How does a small helical protein get a grip on a surface that mixes aromatic rings, acidic side chains and exposed backbone? Rings offer nonpolar area to bury, while charges and backbone groups give up their water at a cost. That is the problem posed by our target, a bacterial Activator of Hsp90 ATPase homologue 1/2-like C-terminal domain-containing protein.

Target sequence: MTIEFTVSDIIPASPQEIYDTWLDSHGHSRMTGSPAHATANVGDSFDAWEGHITGKNLELEPGKRIVQSWRAADYTESDGHSQIEVALEPAEGGTKITLTHRNVPDNQTGHQAGWLSHYFEPMKHYFGESK

Starting minibinder, 82 residues: QAFVELFADASPDREAIRRALKRLEWILTMKFGDEMSPEEMRRMFEQYLERFEEAKSPEEFREIARELYRAFEEHVEEQRRQ

Predicted starting complex, target first:
Amino acid sequence: MTIEFTVSDIIPASPQEIYDTWLDSHGHSRMTGSPAHATANVGDSFDAWEGHITGKNLELEPGKRIVQSWRAADYTESDGHSQIEVALEPAEGGTKITLTHRNVPDNQTGHQAGWLSHYFEPMKHYFGESK
Amino acid sequence: QAFVELFADASPDREAIRRALKRLEWILTMKFGDEMSPEEMRRMFEQYLERFEEAKSPEEFREIARELYRAFEEHVEEQRRQ
Repeated sequence: MTIEFTVSDIIPASPQEIYDTWLDSHGHSRMTGSPAHATANVGDSFDAWEGHITGKNLELEPGKRIVQSWRAADYTESDGHSQIEVALEPAEGGTKITLTHRNVPDNQTGHQAGWLSHYFEPMKHYFGESK
Repeated sequence: QAFVELFADASPDREAIRRALKRLEWILTMKFGDEMSPEEMRRMFEQYLERFEEAKSPEEFREIARELYRAFEEHVEEQRRQ
């Protein structure tokens, strides 16, 4: 059994800035506060959170959309990979970021909270401080 | 077992401990955070914080992390039995 959810927030940066930062090793590392390695090339692997998260870039639309396979190190062998889709739309105050996480193993009952507390909140601080 | 190996390179210096604690918080949140309130998670984490800060070796850090992870697991399992 798997679960699927969507979370969203407003981030004080342009869609292109968020896109570029998400897919850049230094930028991703700085906005989360944990080491990551990423590129902006379809088919390339990425990792985040000192290797706890791994995956691949599946579909990329510059400044608009990022689709990545996504797997935590504590997924079991039978769980396979989950998938995230990040949509970026201009909005008052910056960008509306909408993240849909699909095929999440049903024993991973914290991913929604994690995206809010460890991605969206730090991202708001990171991009807000750059002003 | 696999959980503890994620901290195999933790060192006793202050910056490395800070990074390891941030990663542990991430792991526990991503695993259990929808089944525990942020306040419950914070309280459980705080019970171990002094021990983490006083850890003198990667092995001590890993043992404390294992205890905390098991405490989270047990808490969630207890809730599921109800």

All structures and effects on binding here are a prediction model's guesses, presumably sensible but not measured.

The binder begins with its second helix lying against target W49, H52, W70 and H118. Target E50 and D74 supply negative charges, and the loop after that helix meets the target around T109. Each step makes a swap in the current lead, the best design so far, and is judged against it.

## Step 1: F32T

Binder F32, at the end of helix 2, only grazes target T109 and G110. What happens with a small, polar threonine there?

Result: Predicted binding is reduced, and F32 stays. The variant has no reliable pose from which to read contacts. Perhaps the ring supports the binder's own fold, or the β-branched threonine suits the helix poorly.

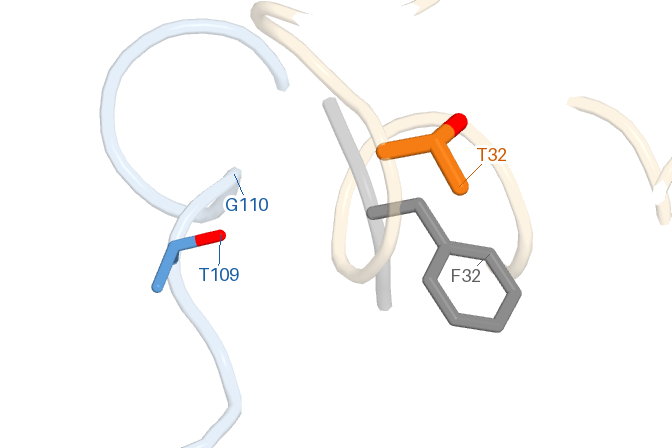
F32T beside target T109 and G110, with the old side chain gray, the new one orange and target residues blue. In every panel, a dashed line is a polar contact in that particular model; the text counts only contacts that most of the models share.

## Step 2: G33A

Binder G33, in the loop after helix 2, brushes target T109, G110 and A113. What does adding alanine's methyl group do?

Result: The variant is expected to be a weaker binder and is dropped. Its placement is uncertain, but glycine may be allowing a close approach or a backbone turn that alanine resists.

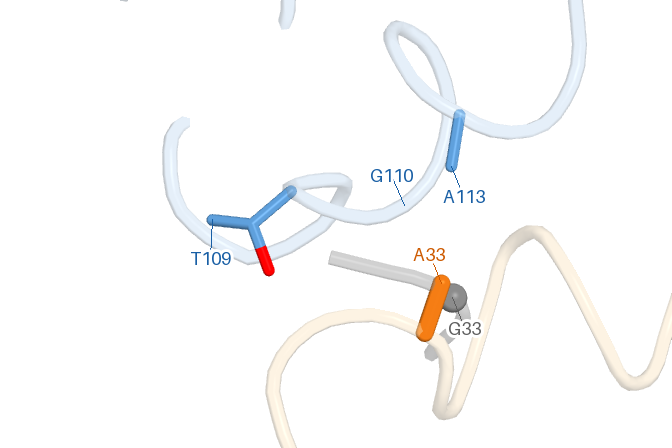
G33A with target T109, G110 and A113.

## Step 3: G33I

And if the same glycine becomes isoleucine, offering much more nonpolar surface to target T109, G110 and A113?

Result: Predicted binding falls sharply, so glycine remains. Again no dependable pose emerges. A greater penalty for the larger side chain is consistent with a cramped site or a constrained turn.

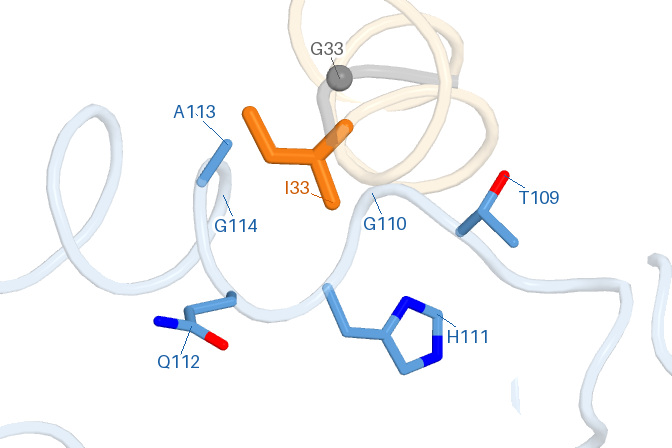
G33I laid onto the earlier design's pose, with target T109 through G114.

## Step 4: M30L

Binder M30, on helix 2, rests against target W70, H111 and G114, and its backbone hydrogen-bonds to G110 and H111. How does leucine compare?

Result: Predicted binding is improved, and M30L joins the current lead. Leucine keeps the hydrogen bonds and the packing with target W70 and H111, while binder W26 takes over the contact with G114. Being less flexible than methionine, leucine may fill this space at a lower entropic cost.

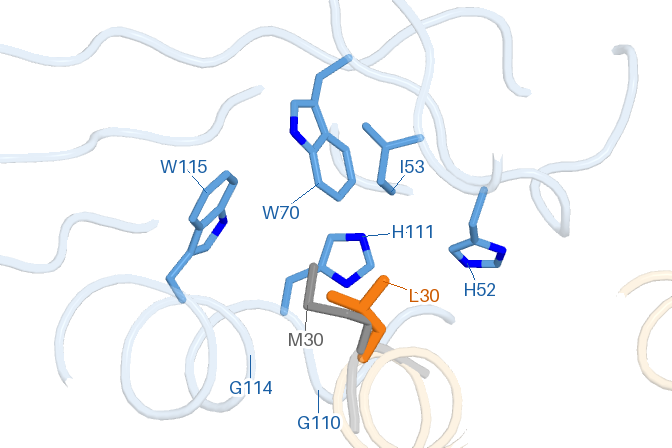
M30L among target residues including W70, G110, H111 and G114.

## Step 5: R23K

Binder R23, on helix 2, lies against target E50 and forms a salt bridge with it. What if lysine carries the positive charge?

Result: This design is expected to be a stronger binder, and R23K is carried forward. K23 still touches target E50, but hydrogen-bonds to its backbone in place of the salt bridge. Lysine's compact tip may fit that loop more comfortably.

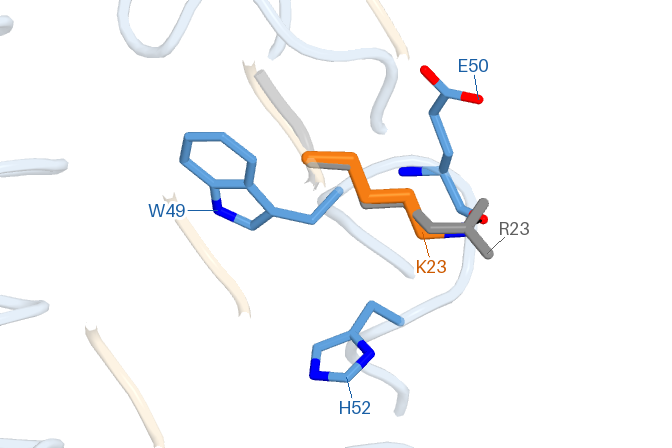
R23K with target W49, E50 and H52.

## Step 6: K22F

Binder K22, also on helix 2, leans on target G33 and W49. How does a phenylalanine ring fare next to that tryptophan?

Result: Predicted binding is greatly reduced, and K22 stays. The variant cannot be placed with confidence. One possibility is that this spot needs a polar tip, which phenylalanine lacks.

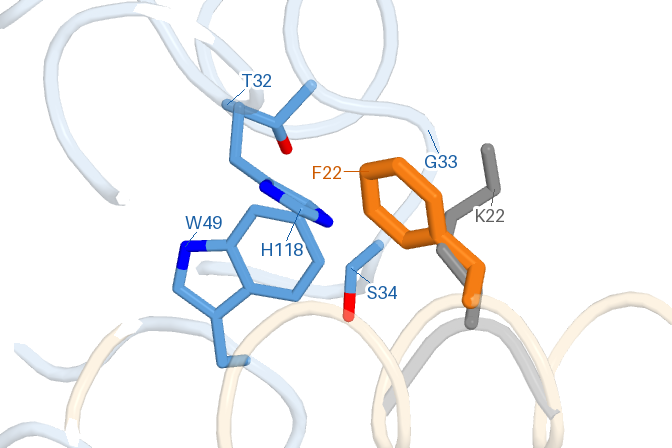
K22F laid onto the earlier design's pose, with target T32, G33, S34, W49 and H118.

## Step 7: E25S

Binder E25, on helix 2, sits against target H118. What follows from shortening it to an uncharged serine?

Result: Predicted binding is essentially unchanged, so the current lead keeps E25. Serine hydrogen-bonds to target H118, while binder D34 loses a hydrogen bond to the backbone of target Q112. Gains and losses may cancel.

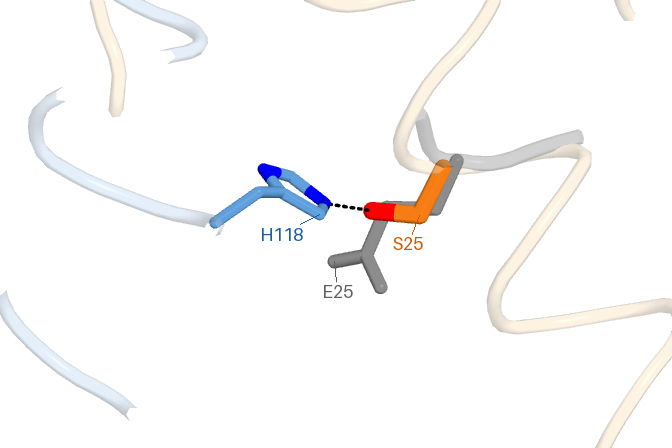
E25S beside target H118.

## Step 8: K31V

Binder K31, late in helix 2, forms a salt bridge with target D74, and its backbone hydrogen-bonds to target T109. What does valine do here?

Result: The variant is expected to be a far weaker binder and is set aside. It yields no trustworthy pose. Valine removes the charge, but it is also short, nonpolar and β-branched, and this swap alone cannot separate those effects.

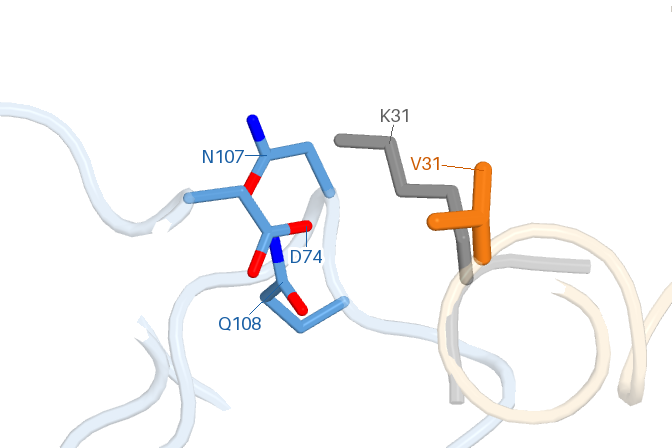
K31V with target D74, N107 and Q108.

## Step 9: T29S

Binder T29, on helix 2, nestles against target A113 and H118. Serine keeps its hydroxyl and omits its methyl group: what would you predict?

Result: Predicted binding drops steeply, and T29 is retained. No pose is reliable enough to interpret, but the methyl plausibly fills a small gap between the binder and the target's helix.

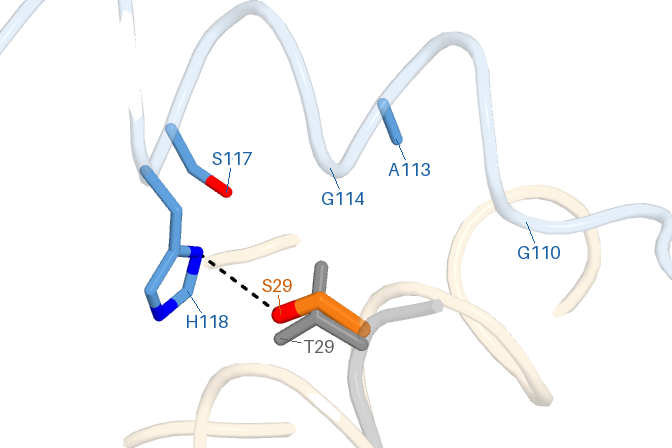
T29S with target G110, A113, G114, S117 and H118.

## Step 10: K31E

Return to binder K31, paired with target D74 and bonded through its backbone to target T109. What happens when glutamate reverses the charge?

Result: Predicted binding stays about the same, and K31 remains. E31 puts a like charge near target D74. Binder L30 loses a hydrogen bond to target H111, and binder D34 trades one hydrogen bond to target T109 for another while leaving G110. The salt bridge thus looks dispensable; valine's trouble more likely lies in its shape or lack of polarity.

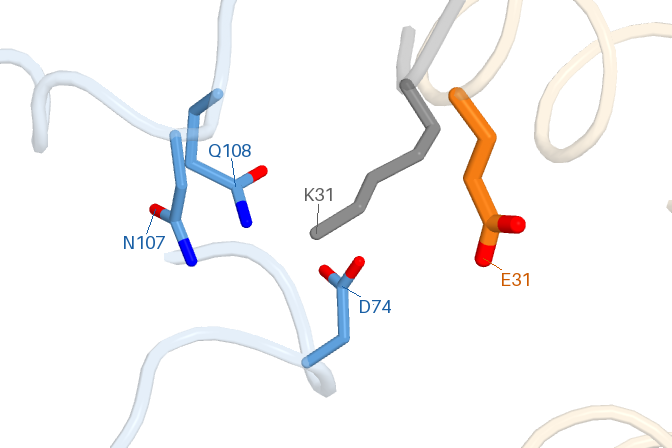
K31E with target D74, N107 and Q108.

## Step 11: L30A

Binder L30 presses on target W70 and H111, with hydrogen bonds from its backbone to G110 and H111. What comes of trimming it to alanine?

Result: A much weaker binder is expected, so leucine stays. Alanine still reaches target G110 and H111, but loses W70 and the hydrogen bond to H111. Among other shifts, binder W26 slips off target H52 and I53, suggesting that bulk at position 30 helps seat this nearby ring.

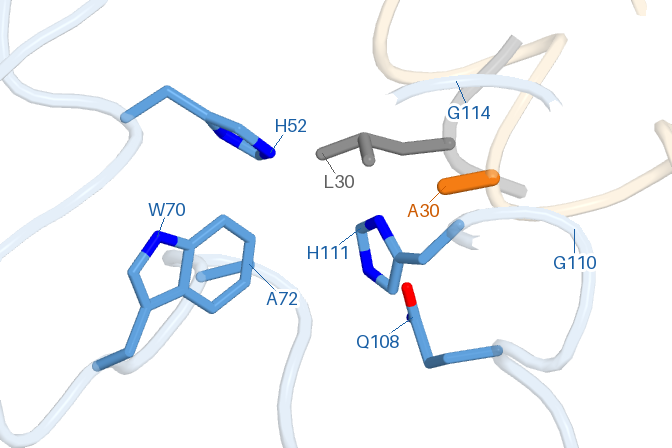
L30A among target residues including H52, W70, G110 and H111.

## Step 12: L6E

Binder L6, on helix 1, has no lasting contact with the target in the current lead. What does glutamate change?

Result: Predicted binding is improved, and L6E enters the current lead. E6 makes no consistent contact either, so the contacts do not explain the gain.

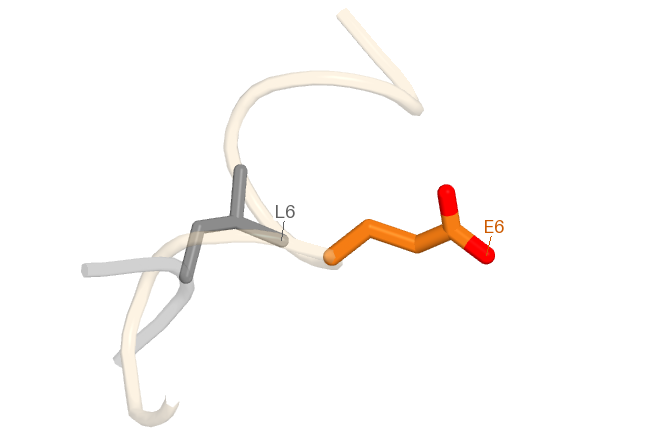
L6E with the old binder laid onto the new pose and no target residue near enough to draw.

## Step 13: W26F

Binder W26, in helix 2, is surrounded by target W49, H52, I53, W70, G114, H118 and Y119. How does the smaller phenylalanine compare?

Result: There is little change in predicted binding, and the swap is not kept. F26 holds target W49, H52, I53 and H118 and gives up the rest. A single ring apparently supplies the packing that matters most.

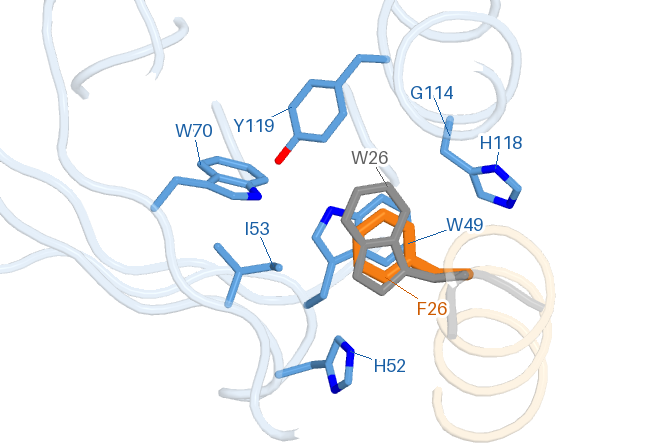
W26F amid target W49, H52, I53, W70, G114, H118 and Y119.

## Step 14: W26Y

What about tyrosine in place of binder W26, within that same largely aromatic cluster?

Result: The design is expected to be a stronger binder and becomes the current lead. Y26 touches the same target residues as phenylalanine. Binder K22 loses target G33, and binder L30 loses target W70 and a backbone hydrogen bond with H111. The comparison with phenylalanine points to the hydroxyl, perhaps through better solvation, though it shows no hydrogen bond to the target.

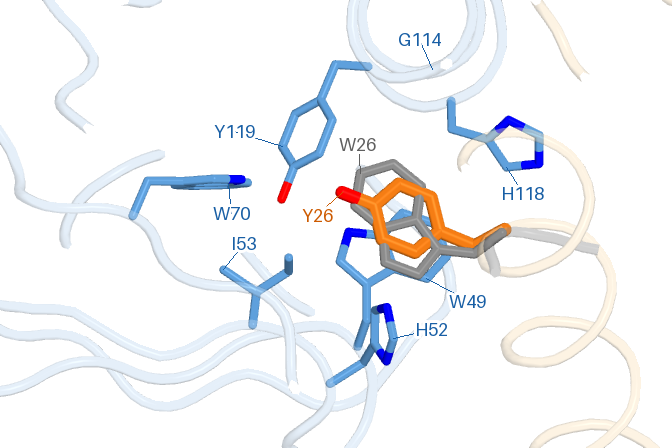
W26Y amid target W49, H52, I53, W70, G114, H118 and Y119.

## Step 15: K22Y

Binder K22 now touches only target W49. What happens with tyrosine at this position?

Result: Predicted binding is roughly level, so K22 stays. Y22 lies against target G33, S34, W49 and H118 and hydrogen-bonds to the backbone of target T32. Its polar tip may explain why it is tolerated where phenylalanine is not, although binder position 26 also differs between those steps.

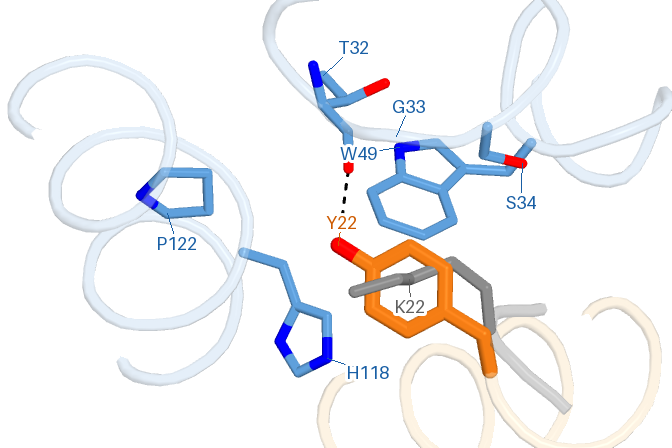
K22Y with target T32, G33, S34, W49, H118 and P122.

## Step 16: T29W

Binder T29 still meets target A113 and H118. What does a large tryptophan make of this spot?

Result: Predicted binding is sharply reduced, and threonine stays. W29 touches target H118 but loses A113. Taken with serine, this suggests a space closely matched to threonine's size.

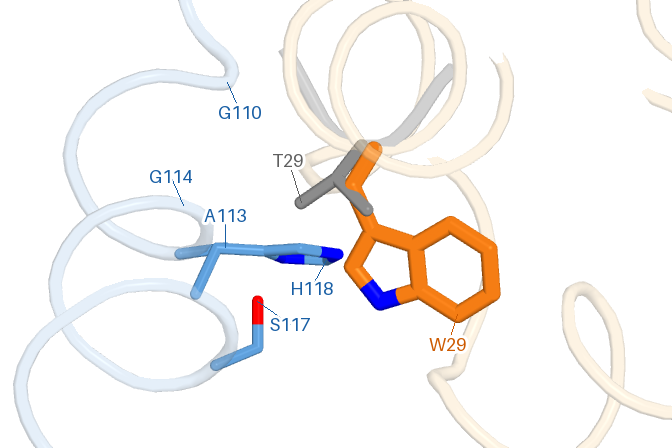
T29W with target G110, A113, G114, S117 and H118.

## Step 17: E6D

In the current lead, binder E6 now rests against target H52 and hydrogen-bonds to it. What if it becomes aspartate, one carbon shorter?

Result: Predicted binding is about unchanged, and E6 is kept. D6 preserves the hydrogen bond without the packing, so the acidic group may matter more than its reach.

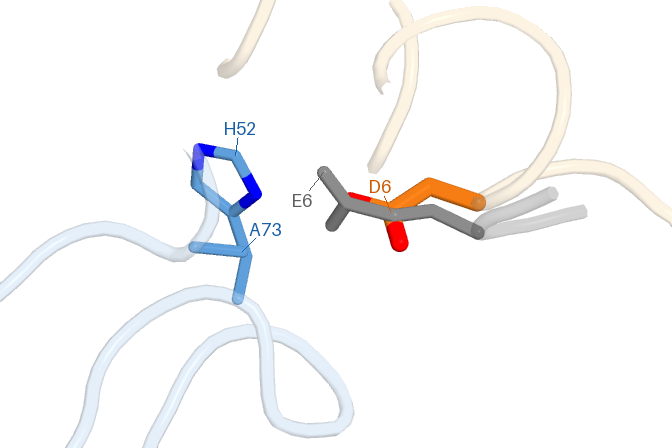
E6D with target H52 and A73.

## The final design

The best design carries L6E, R23K, W26Y and M30L. It is expected to be a far stronger binder than the start, and its interface is predicted with confidence.

Final sequence: QAFVEEFADASPDREAIRRALKKLEYILTLKFGDEMSPEEMRRMFEQYLERFEEAKSPEEFREIARELYRAFEEHVEEQRRQ

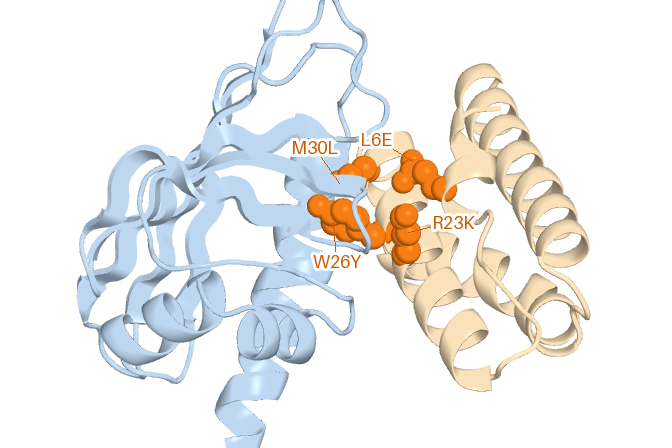
The whole final complex, with the target pale blue, the binder pale orange and side chains that differ from the start as orange spheres.

So what does this target want from a binder? The predictions favor a helix whose positions 26, 29 and 30 carry the interface. Position 26 suits an aromatic ring, with tyrosine the best tried, against target W49, H52, I53 and H118. Position 29 suits threonine beside target A113 and H118. Position 30 suits leucine against target H111, with its backbone bonded to G110.

Around that core, the predictions favor polar side chains: lysine at binder position 23 by target E50, an acid at 6 near target H52, a polar-tipped residue at 22 and a long, charged one of either sign at 31. Binder R19 also pairs with target E50, binder I27 touches target H52, and binder D34 hydrogen-bonds to target T109, though no swap tests these positions.

The predictions disfavor shrinking binder position 29 or 30, and placing tryptophan at 29, phenylalanine at 22 or valine at 31. They also favor keeping binder F32 and G33, where the helix gives way to the loop, even though both touch the target only lightly at most.